# Designing an antibody Fv against the toxin RelE

The target is the addiction module toxin RelE from Candidatus Gottesmanbacteria.

Target sequence: MELIIHTEVDAFVATLEKPTRSKWTRHLLLLEQYGKALGMPHARKITSTLSELRIRGTQEVRALYAFEQGRICILHAFLKKTQKIPAREIATAEKRRQALTMT

Starting antibody, numbered sequentially along each chain: VH: EVQLQQSGAELVKPGASVKLSCTASGFTLTNYHIHWVKQRPEQGLEWIGRIDPKDGSTRYDPKFQGKATITADTSSNSAYLQVSSLTSEDTAVYYCARDMGPIPVFKYWGQGTSVTVSS VL: DIQMTQTTSSLSASLGDRVTISCRASQDIDKFVNWYQQKPDGTVKLLIYYAKLLRSGVPSRFSGSGSGTDYSLTISNLEQEDVATYFCQQFDSALATFGGGTKLEIK

Here is the predicted structure of the unmutated complex.
């Protein structure tokens, strides 16, 4: 299954510390390999269309992704600041997901 | 299906330059990096460098800096490798490869282009 | 830069054998290593990524292992179609460095 990474996600990842970027790469490769079978502690479903990739460590990173047209789309990434994912982060990912289906 | 179609074999003279092409089908070039790999006769694989077609940024192995130039043309969904000041050491098969953007796991490879530098 | 060493340049084995191809990195690469197969006609394909993840469509008789500086590719139940040269490649640094290759032949 193919990975598609939103440009803003690439930009965000470039700001991370090297140990966190290495974990990010590892998690993306696990997601590419296992797809929908990837679960806790690495991933979990958030909405009917969005899932969360969980990168734990000194920087707590979350990425929101979806399965669209046989592809794994990494839509949004951010530093986890709160227990719950803020609604704005989910809205950003959902807007980007919908933009993929428009094309 | 994902394919990387490379241009045909080249027979070139020392001192000249050659420009090789790699045309993508089955994916949009700007979603991935394109890498170039050199293989001299009976030798191993050598990474030359890569391009991000979104912004044209490149990275090269230092031993190819100034020797190789990687470019991309998003309108033709193609990447290019130019090798300059050709010598017998440049006689090789040149491969293009697509990564898992931007993870340098080379998931798809072109068929290779043979370049022969004859004097 | 990170150098990748495959000390065995060629290897001969029989059909049905279990063979192991070794690769050593000049520093700890934290499993950021891939394995490629190059057929005699020059066709190259990815077999294993991130030390042990099997690419979809690659036969399960191929497996990868290792950690730190030492990595290996194992082919169980060797078949004629496995005649090829096998390369490791690191991706822990910004440069993608290949090992020298191990040519596998069937005797």

Every structure described here, and every gain or loss in binding, is computed rather than measured.

1. Should we worry that heavy-chain Pro102→Arg with light-chain Tyr50→Ala and Phe91→Arg might harm binding? Result: Yes, binding is predicted to worsen. Heavy-chain Arg102 forms a salt bridge with target Asp10, but removing the light-chain rings sacrifices packing against target Arg26 and Leu29, which probably outweighs it. The starting design remains the reference, the best so far, on which each variant is built.

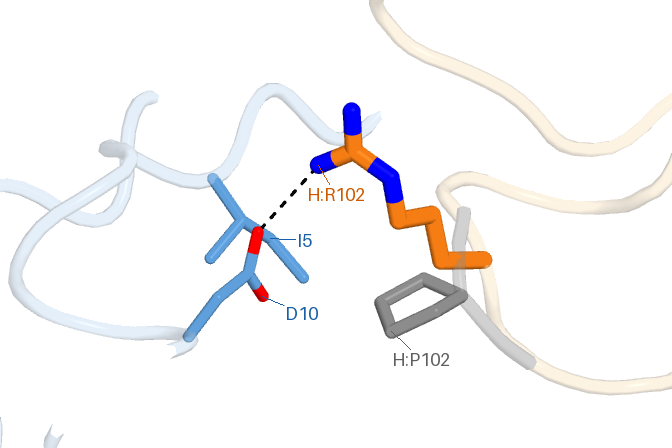
Heavy-chain Pro102→Arg beside target Ile5 and Asp10, with the old side chain gray, the new one orange and target residues blue. Throughout, dashed lines are the polar contacts of just the one model drawn; the text goes by what most predictions agree on, which may be fewer bonds.

2. Do heavy-chain Gly101→Leu and Ile103→His compromise binding relative to the reference? Result: Yes, severely, according to the prediction. In the reference, heavy-chain Ile103 rests against target Thr25, Leu28 and Leu29. Polar histidine may suit this greasy patch poorly, but the variant cannot be placed reliably, so its contacts are unknown.

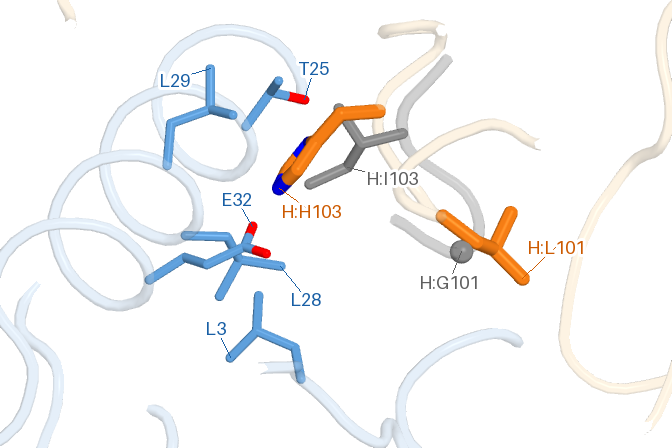
Heavy-chain Ile103→His and Gly101→Leu with target Leu3, Thr25, Leu28, Leu29 and Glu32.

3. Is binding gained or reduced with heavy-chain Tyr108→Trp and light-chain Tyr50→Asn? Result: Predicted binding is reduced. Either heavy-chain ring only grazes target Glu2. The smaller light-chain Asn50 still meets target Leu29 but no longer covers Arg26, a plausible cost. Heavy-chain Lys107 also loses its salt bridge to target Glu2.

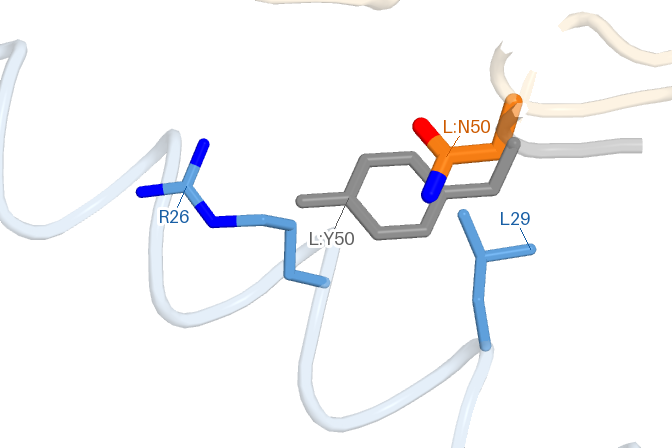
Light-chain Tyr50→Asn beside target Arg26 and Leu29.

4. Should heavy-chain Asn31→Lys with light-chain Leu53→Gln and Asp92→Glu go into affinity maturation? Result: No, they are predicted to undermine binding badly. Heavy-chain Lys31 and light-chain Glu92 preserve the contacts with target Ile4 and Lys18, respectively. Light-chain Gln53 gives up target Leu29 and hydrogen-bonds to target Gln33, while light-chain Tyr49 loses that bond. Reduced hydrophobic contact may contribute, but hardly explains so large a drop.

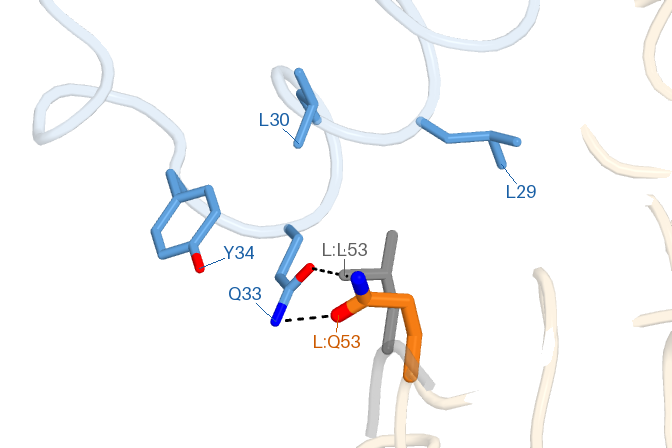
Light-chain Leu53→Gln with target Leu29, Leu30, Gln33 and Tyr34.

5. How do heavy-chain Lys107→Asp and light-chain Tyr50→Gly affect affinity? Result: Computed affinity falls sharply. No trustworthy arrangement of the complex emerges. In the reference, heavy-chain Lys107 pairs with target Glu2 and Glu32, which would probably repel aspartate, and glycine cannot replace the tyrosine ring against target Arg26 and Leu29.

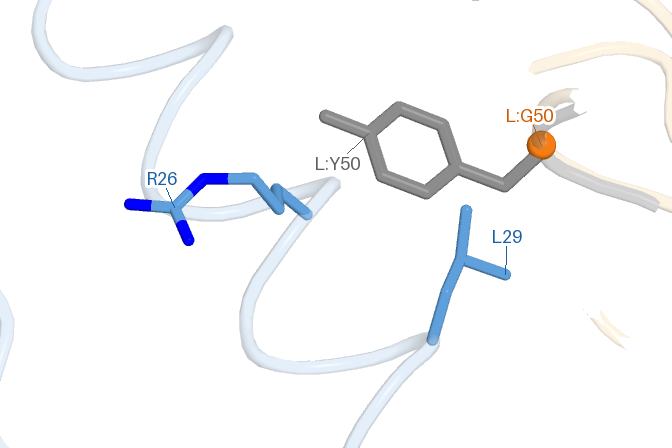
Light-chain Tyr50→Gly, laid onto the reference pose, with target Arg26 and Leu29.

6. Is there reason to fear for binding with heavy-chain Tyr32→Arg and light-chain Phe32→Leu? Result: Yes, it is predicted to be much weaker. Heavy-chain Arg32 gains a salt bridge to target Glu2, but heavy-chain Lys107 loses its own, and the ring contact with target Ile4 disappears. Light-chain Leu32 scarcely reaches target Ser22 and Thr25, where phenylalanine sits snugly. The new charge pair apparently cannot repay these losses.

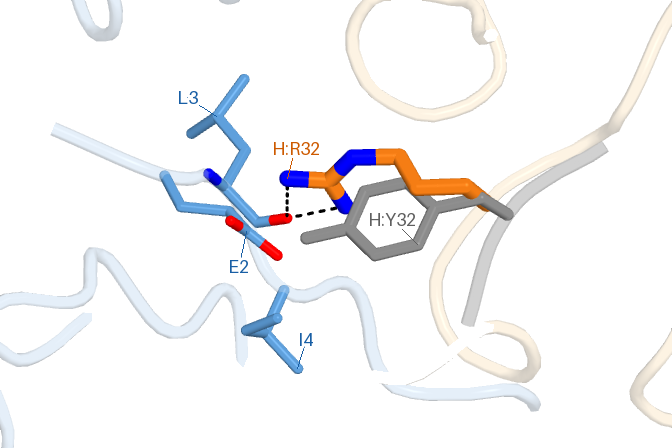
Heavy-chain Tyr32→Arg beside target Glu2, Leu3 and Ile4.

7. Do heavy-chain Tyr32→Val and Tyr108→Arg compromise binding? Result: Yes, modelled binding weakens. Neither new side chain holds a lasting target contact. Valine seems too short to replace heavy-chain Tyr32, which lies against target Ile4 and hydrogen-bonds to Glu2 and the Leu3 backbone. Heavy-chain Lys107 again loses target Glu2.

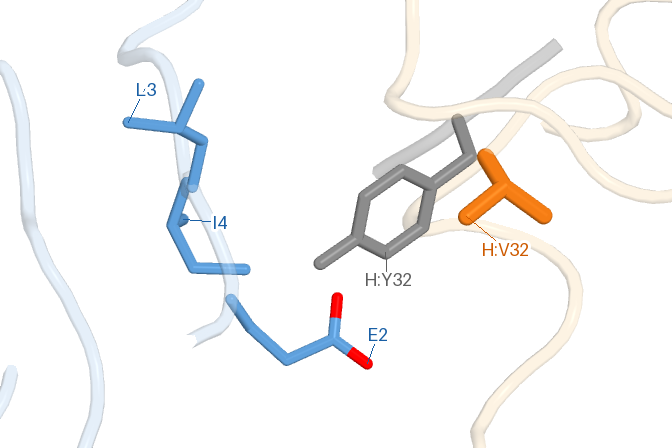
Heavy-chain Tyr32→Val beside target Glu2, Leu3 and Ile4.

8. Is binding gained or reduced with heavy-chain Tyr32→Phe and Pro102→Lys plus light-chain Leu53→Phe? Result: A gain is predicted, and this variant becomes the reference. Heavy-chain Phe32 stays against target Ile4 without the tyrosine's hydrogen bonds, suggesting that they are dispensable. Heavy-chain Lys102 turns simple packing against target Asp10 into a salt bridge. Light-chain Phe53 keeps target Leu29 and Gln33 and also reaches Leu30. Elsewhere, light-chain Asp30 pairs with target Arg26, while light-chain Asp92 releases target Lys18. Matched charges and wider hydrophobic coverage may both help, but no change can be credited alone.

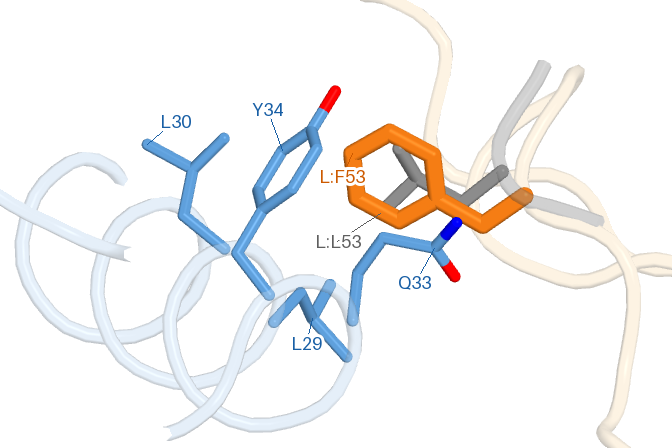
Light-chain Leu53→Phe with target Leu29, Leu30, Gln33 and Tyr34.

9. Should light-chain Phe32→Leu, Tyr50→Trp and Leu54→Ile be carried forward? Result: No, predicted binding suffers greatly. Light-chain Leu32 only brushes the target, and light-chain Trp50 reaches target Leu30 but abandons the packing and hydrogen bond with Arg26. These losses probably matter more than light-chain position 54, which is peripheral either way. Heavy-chain Asp52 also comes close to the like-charged target Asp10.

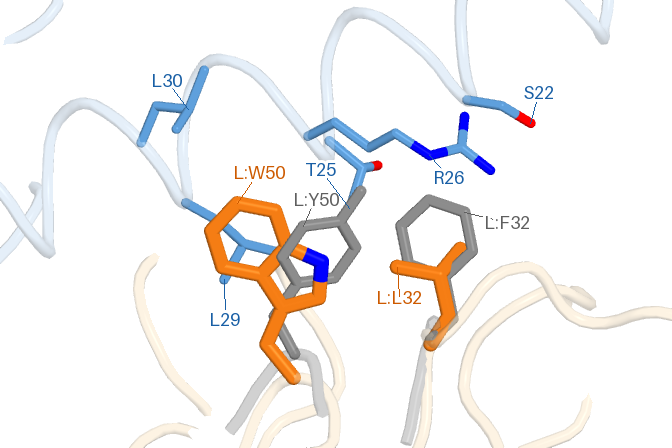
Light-chain Tyr50→Trp and Phe32→Leu with target Ser22, Thr25, Arg26, Leu29 and Leu30.

10. What do heavy-chain Phe32→Tyr with light-chain Tyr49→Lys and Phe91→Trp do to affinity? Result: Expected affinity drops steeply. The binding geometry is too uncertain to read. The heavy-chain change merely restores the starting residue, so suspicion falls on light-chain positions 49 and 91, whose rings both meet target Leu29 in the reference. Added charge or bulk may disrupt that fit.

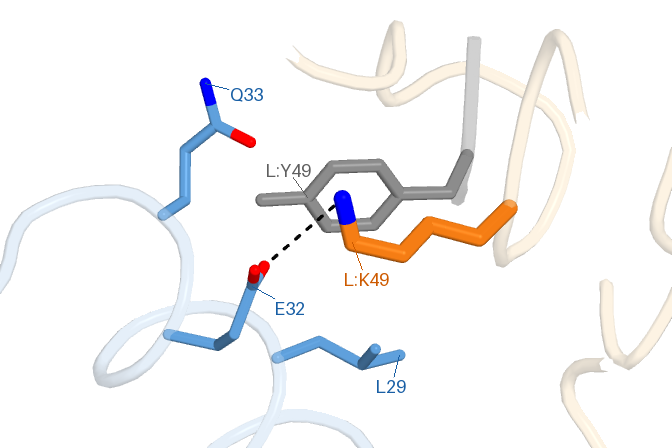
Light-chain Tyr49→Lys beside target Leu29, Glu32 and Gln33.

11. Should we worry about heavy-chain Asn31→Ile and Gly101→Trp with light-chain Phe53→Gln? Result: Yes, binding is predicted to worsen. Heavy-chain Ile31 keeps target Ile4. Heavy-chain Trp101 reaches target Leu3, Ile5, Leu28 and Leu29, but heavy-chain Ile103 loses target Thr25 and Leu28, which suggests crowding. Light-chain Gln53 trades contact with target Leu29 and Leu30 for a hydrogen bond to Gln33.

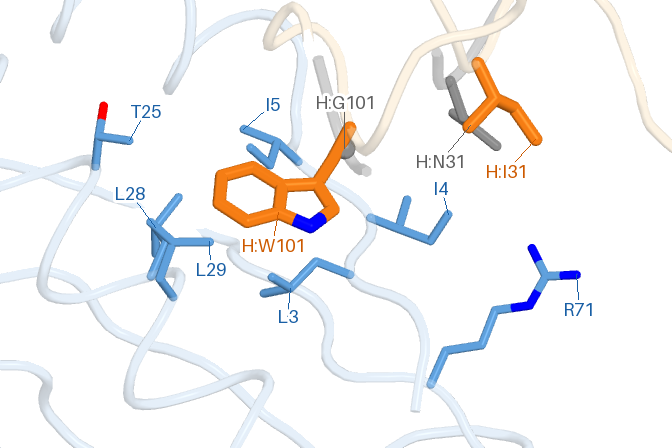
Heavy-chain Gly101→Trp and Asn31→Ile among target residues including Leu3, Ile4, Ile5, Leu28 and Leu29.

12. Do light-chain Tyr50→Val and Phe53→Tyr compromise binding relative to the reference? Result: Yes, the computed loss is large. Light-chain Val50 retains target Leu29 but not Arg26, while light-chain Tyr53 and Tyr49 both slip off target Leu29. Thinner aromatic coverage of this helix is a likely cause.

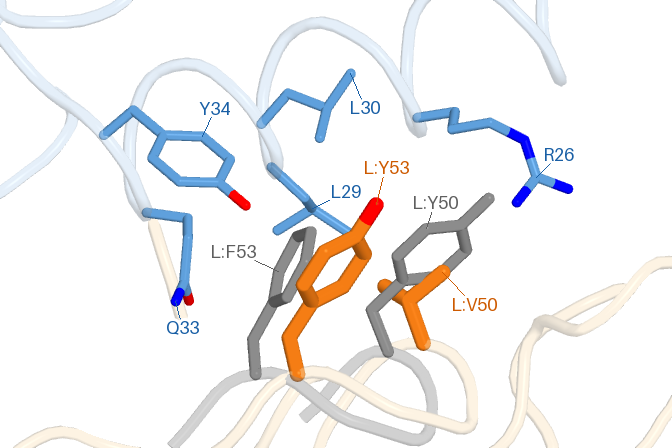
Light-chain Phe53→Tyr and Tyr50→Val with target Arg26, Leu29, Leu30, Gln33 and Tyr34.

13. Is binding gained or reduced with heavy-chain Asn31→Phe and light-chain Phe32→Glu? Result: It is reduced in the prediction. Heavy-chain Phe31 touches target Ile4 just as asparagine does. Light-chain Glu32 finds no stable partner, so losing the ring against target Ser22 and Thr25 is the likelier explanation.

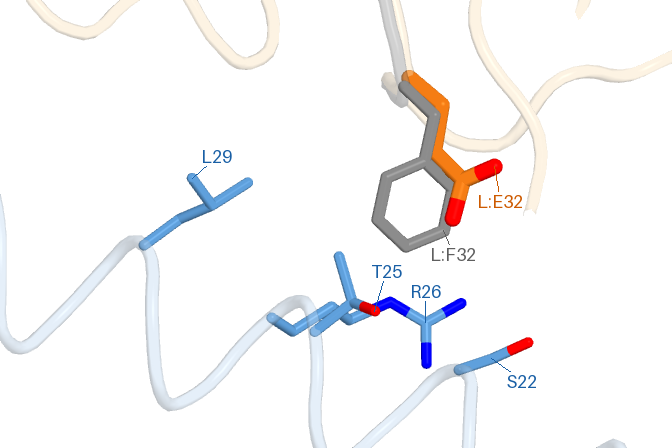
Light-chain Phe32→Glu with target Ser22, Thr25, Arg26 and Leu29.

14. Do heavy-chain Ile103→Met with light-chain Phe32→Asp and Phe53→His belong in affinity maturation? Result: No, they are expected to weaken binding drastically. All three replace hydrophobic side chains lying along the target helix, one with a more flexible chain and two with polar groups. That may loosen the fit, though there is no dependable model of the new contacts.

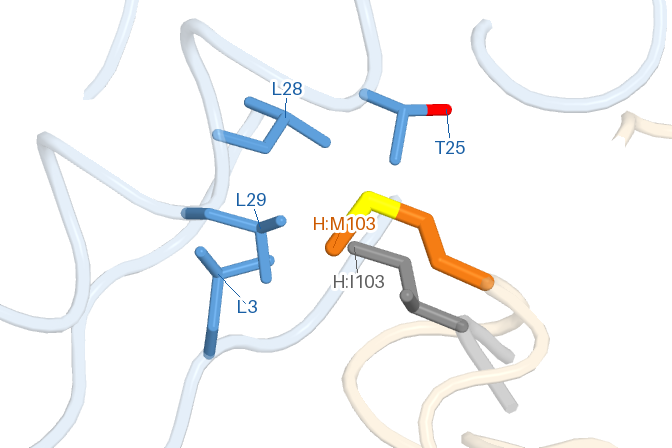
Heavy-chain Ile103→Met with target Leu3, Thr25, Leu28 and Leu29.

15. How does affinity respond to heavy-chain Lys102→Arg and Lys107→Met? Result: Predicted affinity decreases. Heavy-chain Arg102 preserves the salt bridge to target Asp10. Neutral heavy-chain Met107 forfeits salt bridges to target Glu2 and Glu32 and a hydrogen bond to the target Met1 backbone, which probably accounts for the decline.

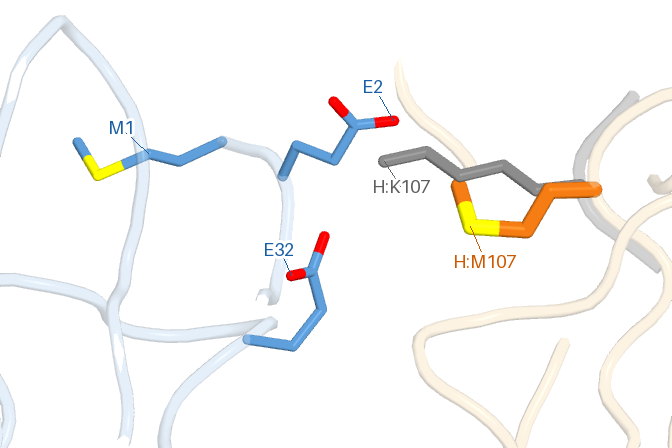
Heavy-chain Lys107→Met beside target Met1, Glu2 and Glu32.

16. Should we worry that heavy-chain Gly101→Ala and light-chain Lys52→Ser might harm binding? Result: No, binding is predicted to improve, and this variant becomes the reference. Where glycine only skims target Leu3 and Ile5, alanine's methyl group settles against both. Light-chain position 52 has no persistent target contact before or after. Filling a small hydrophobic gap is therefore the likelier benefit, although neither change is tested alone.

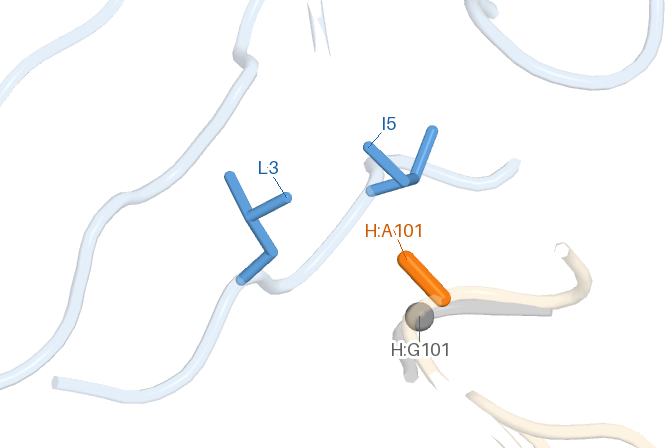
Heavy-chain Gly101→Ala beside target Leu3 and Ile5.

17. Do heavy-chain Tyr108→Phe and light-chain Tyr50→Lys compromise binding? Result: Yes, modelled binding is weaker. Heavy-chain position 108 still only grazes target Glu2. Light-chain Lys50 lies against target Arg26 and Leu29 but lacks the tyrosine's hydrogen bond to that arginine, and the neighbouring positive charges may repel.

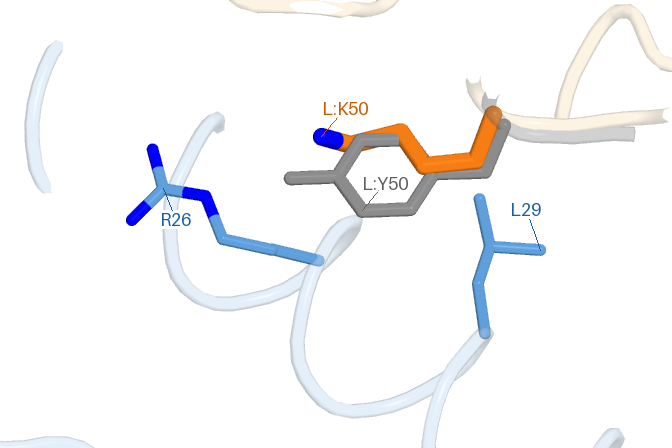
Light-chain Tyr50→Lys beside target Arg26 and Leu29.

The best design overall is variant 16, with a confidently modelled interface and better predicted binding than the start. It carries heavy-chain Tyr32→Phe, Gly101→Ala and Pro102→Lys, plus light-chain Lys52→Ser and Leu53→Phe.

Final sequence: VH: EVQLQQSGAELVKPGASVKLSCTASGFTLTNFHIHWVKQRPEQGLEWIGRIDPKDGSTRYDPKFQGKATITADTSSNSAYLQVSSLTSEDTAVYYCARDMAKIPVFKYWGQGTSVTVSS VL: DIQMTQTTSSLSASLGDRVTISCRASQDIDKFVNWYQQKPDGTVKLLIYYASFLRSGVPSRFSGSGSGTDYSLTISNLEQEDVATYFCQQFDSALATFGGGTKLEIK

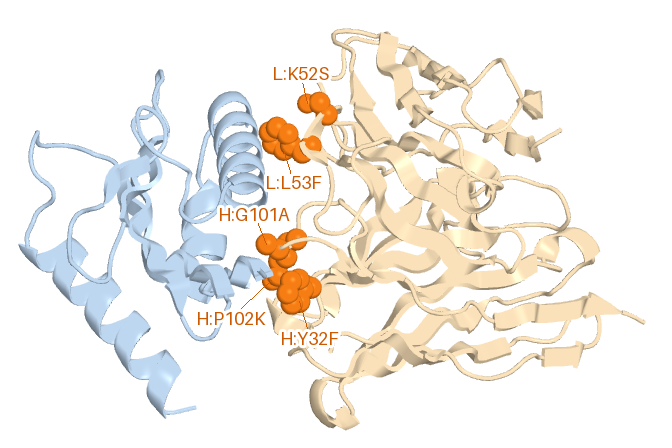
The final complex, with the target pale blue, the antibody pale orange and side chains that differ from the start as orange spheres.

The predictions favor hydrophobic coverage of the target helix around Leu29, supplied by heavy-chain Ile103 and light-chain Phe32, Tyr49, Tyr50, Phe53 and Phe91. Along the target's first strand, they favor a ring at heavy-chain position 32 against target Ile4, and a small alanine at heavy-chain position 101 against target Leu3 and Ile5. Complementary charges complete the interface: heavy-chain Arg98 and Lys107 for target Glu2, that same lysine for target Glu32, heavy-chain Lys102 for target Asp10, and light-chain Asp30 for target Arg26.

The predictions disfavor replacing light-chain Tyr50, removing the ring at light-chain position 32, or putting polar groups at light-chain position 53. In the heavy chain, they disfavor bulk at 101, replacing Ile103 and losing the positive charge at 107. Because every variant combines changes, these preferences at single positions remain inferences.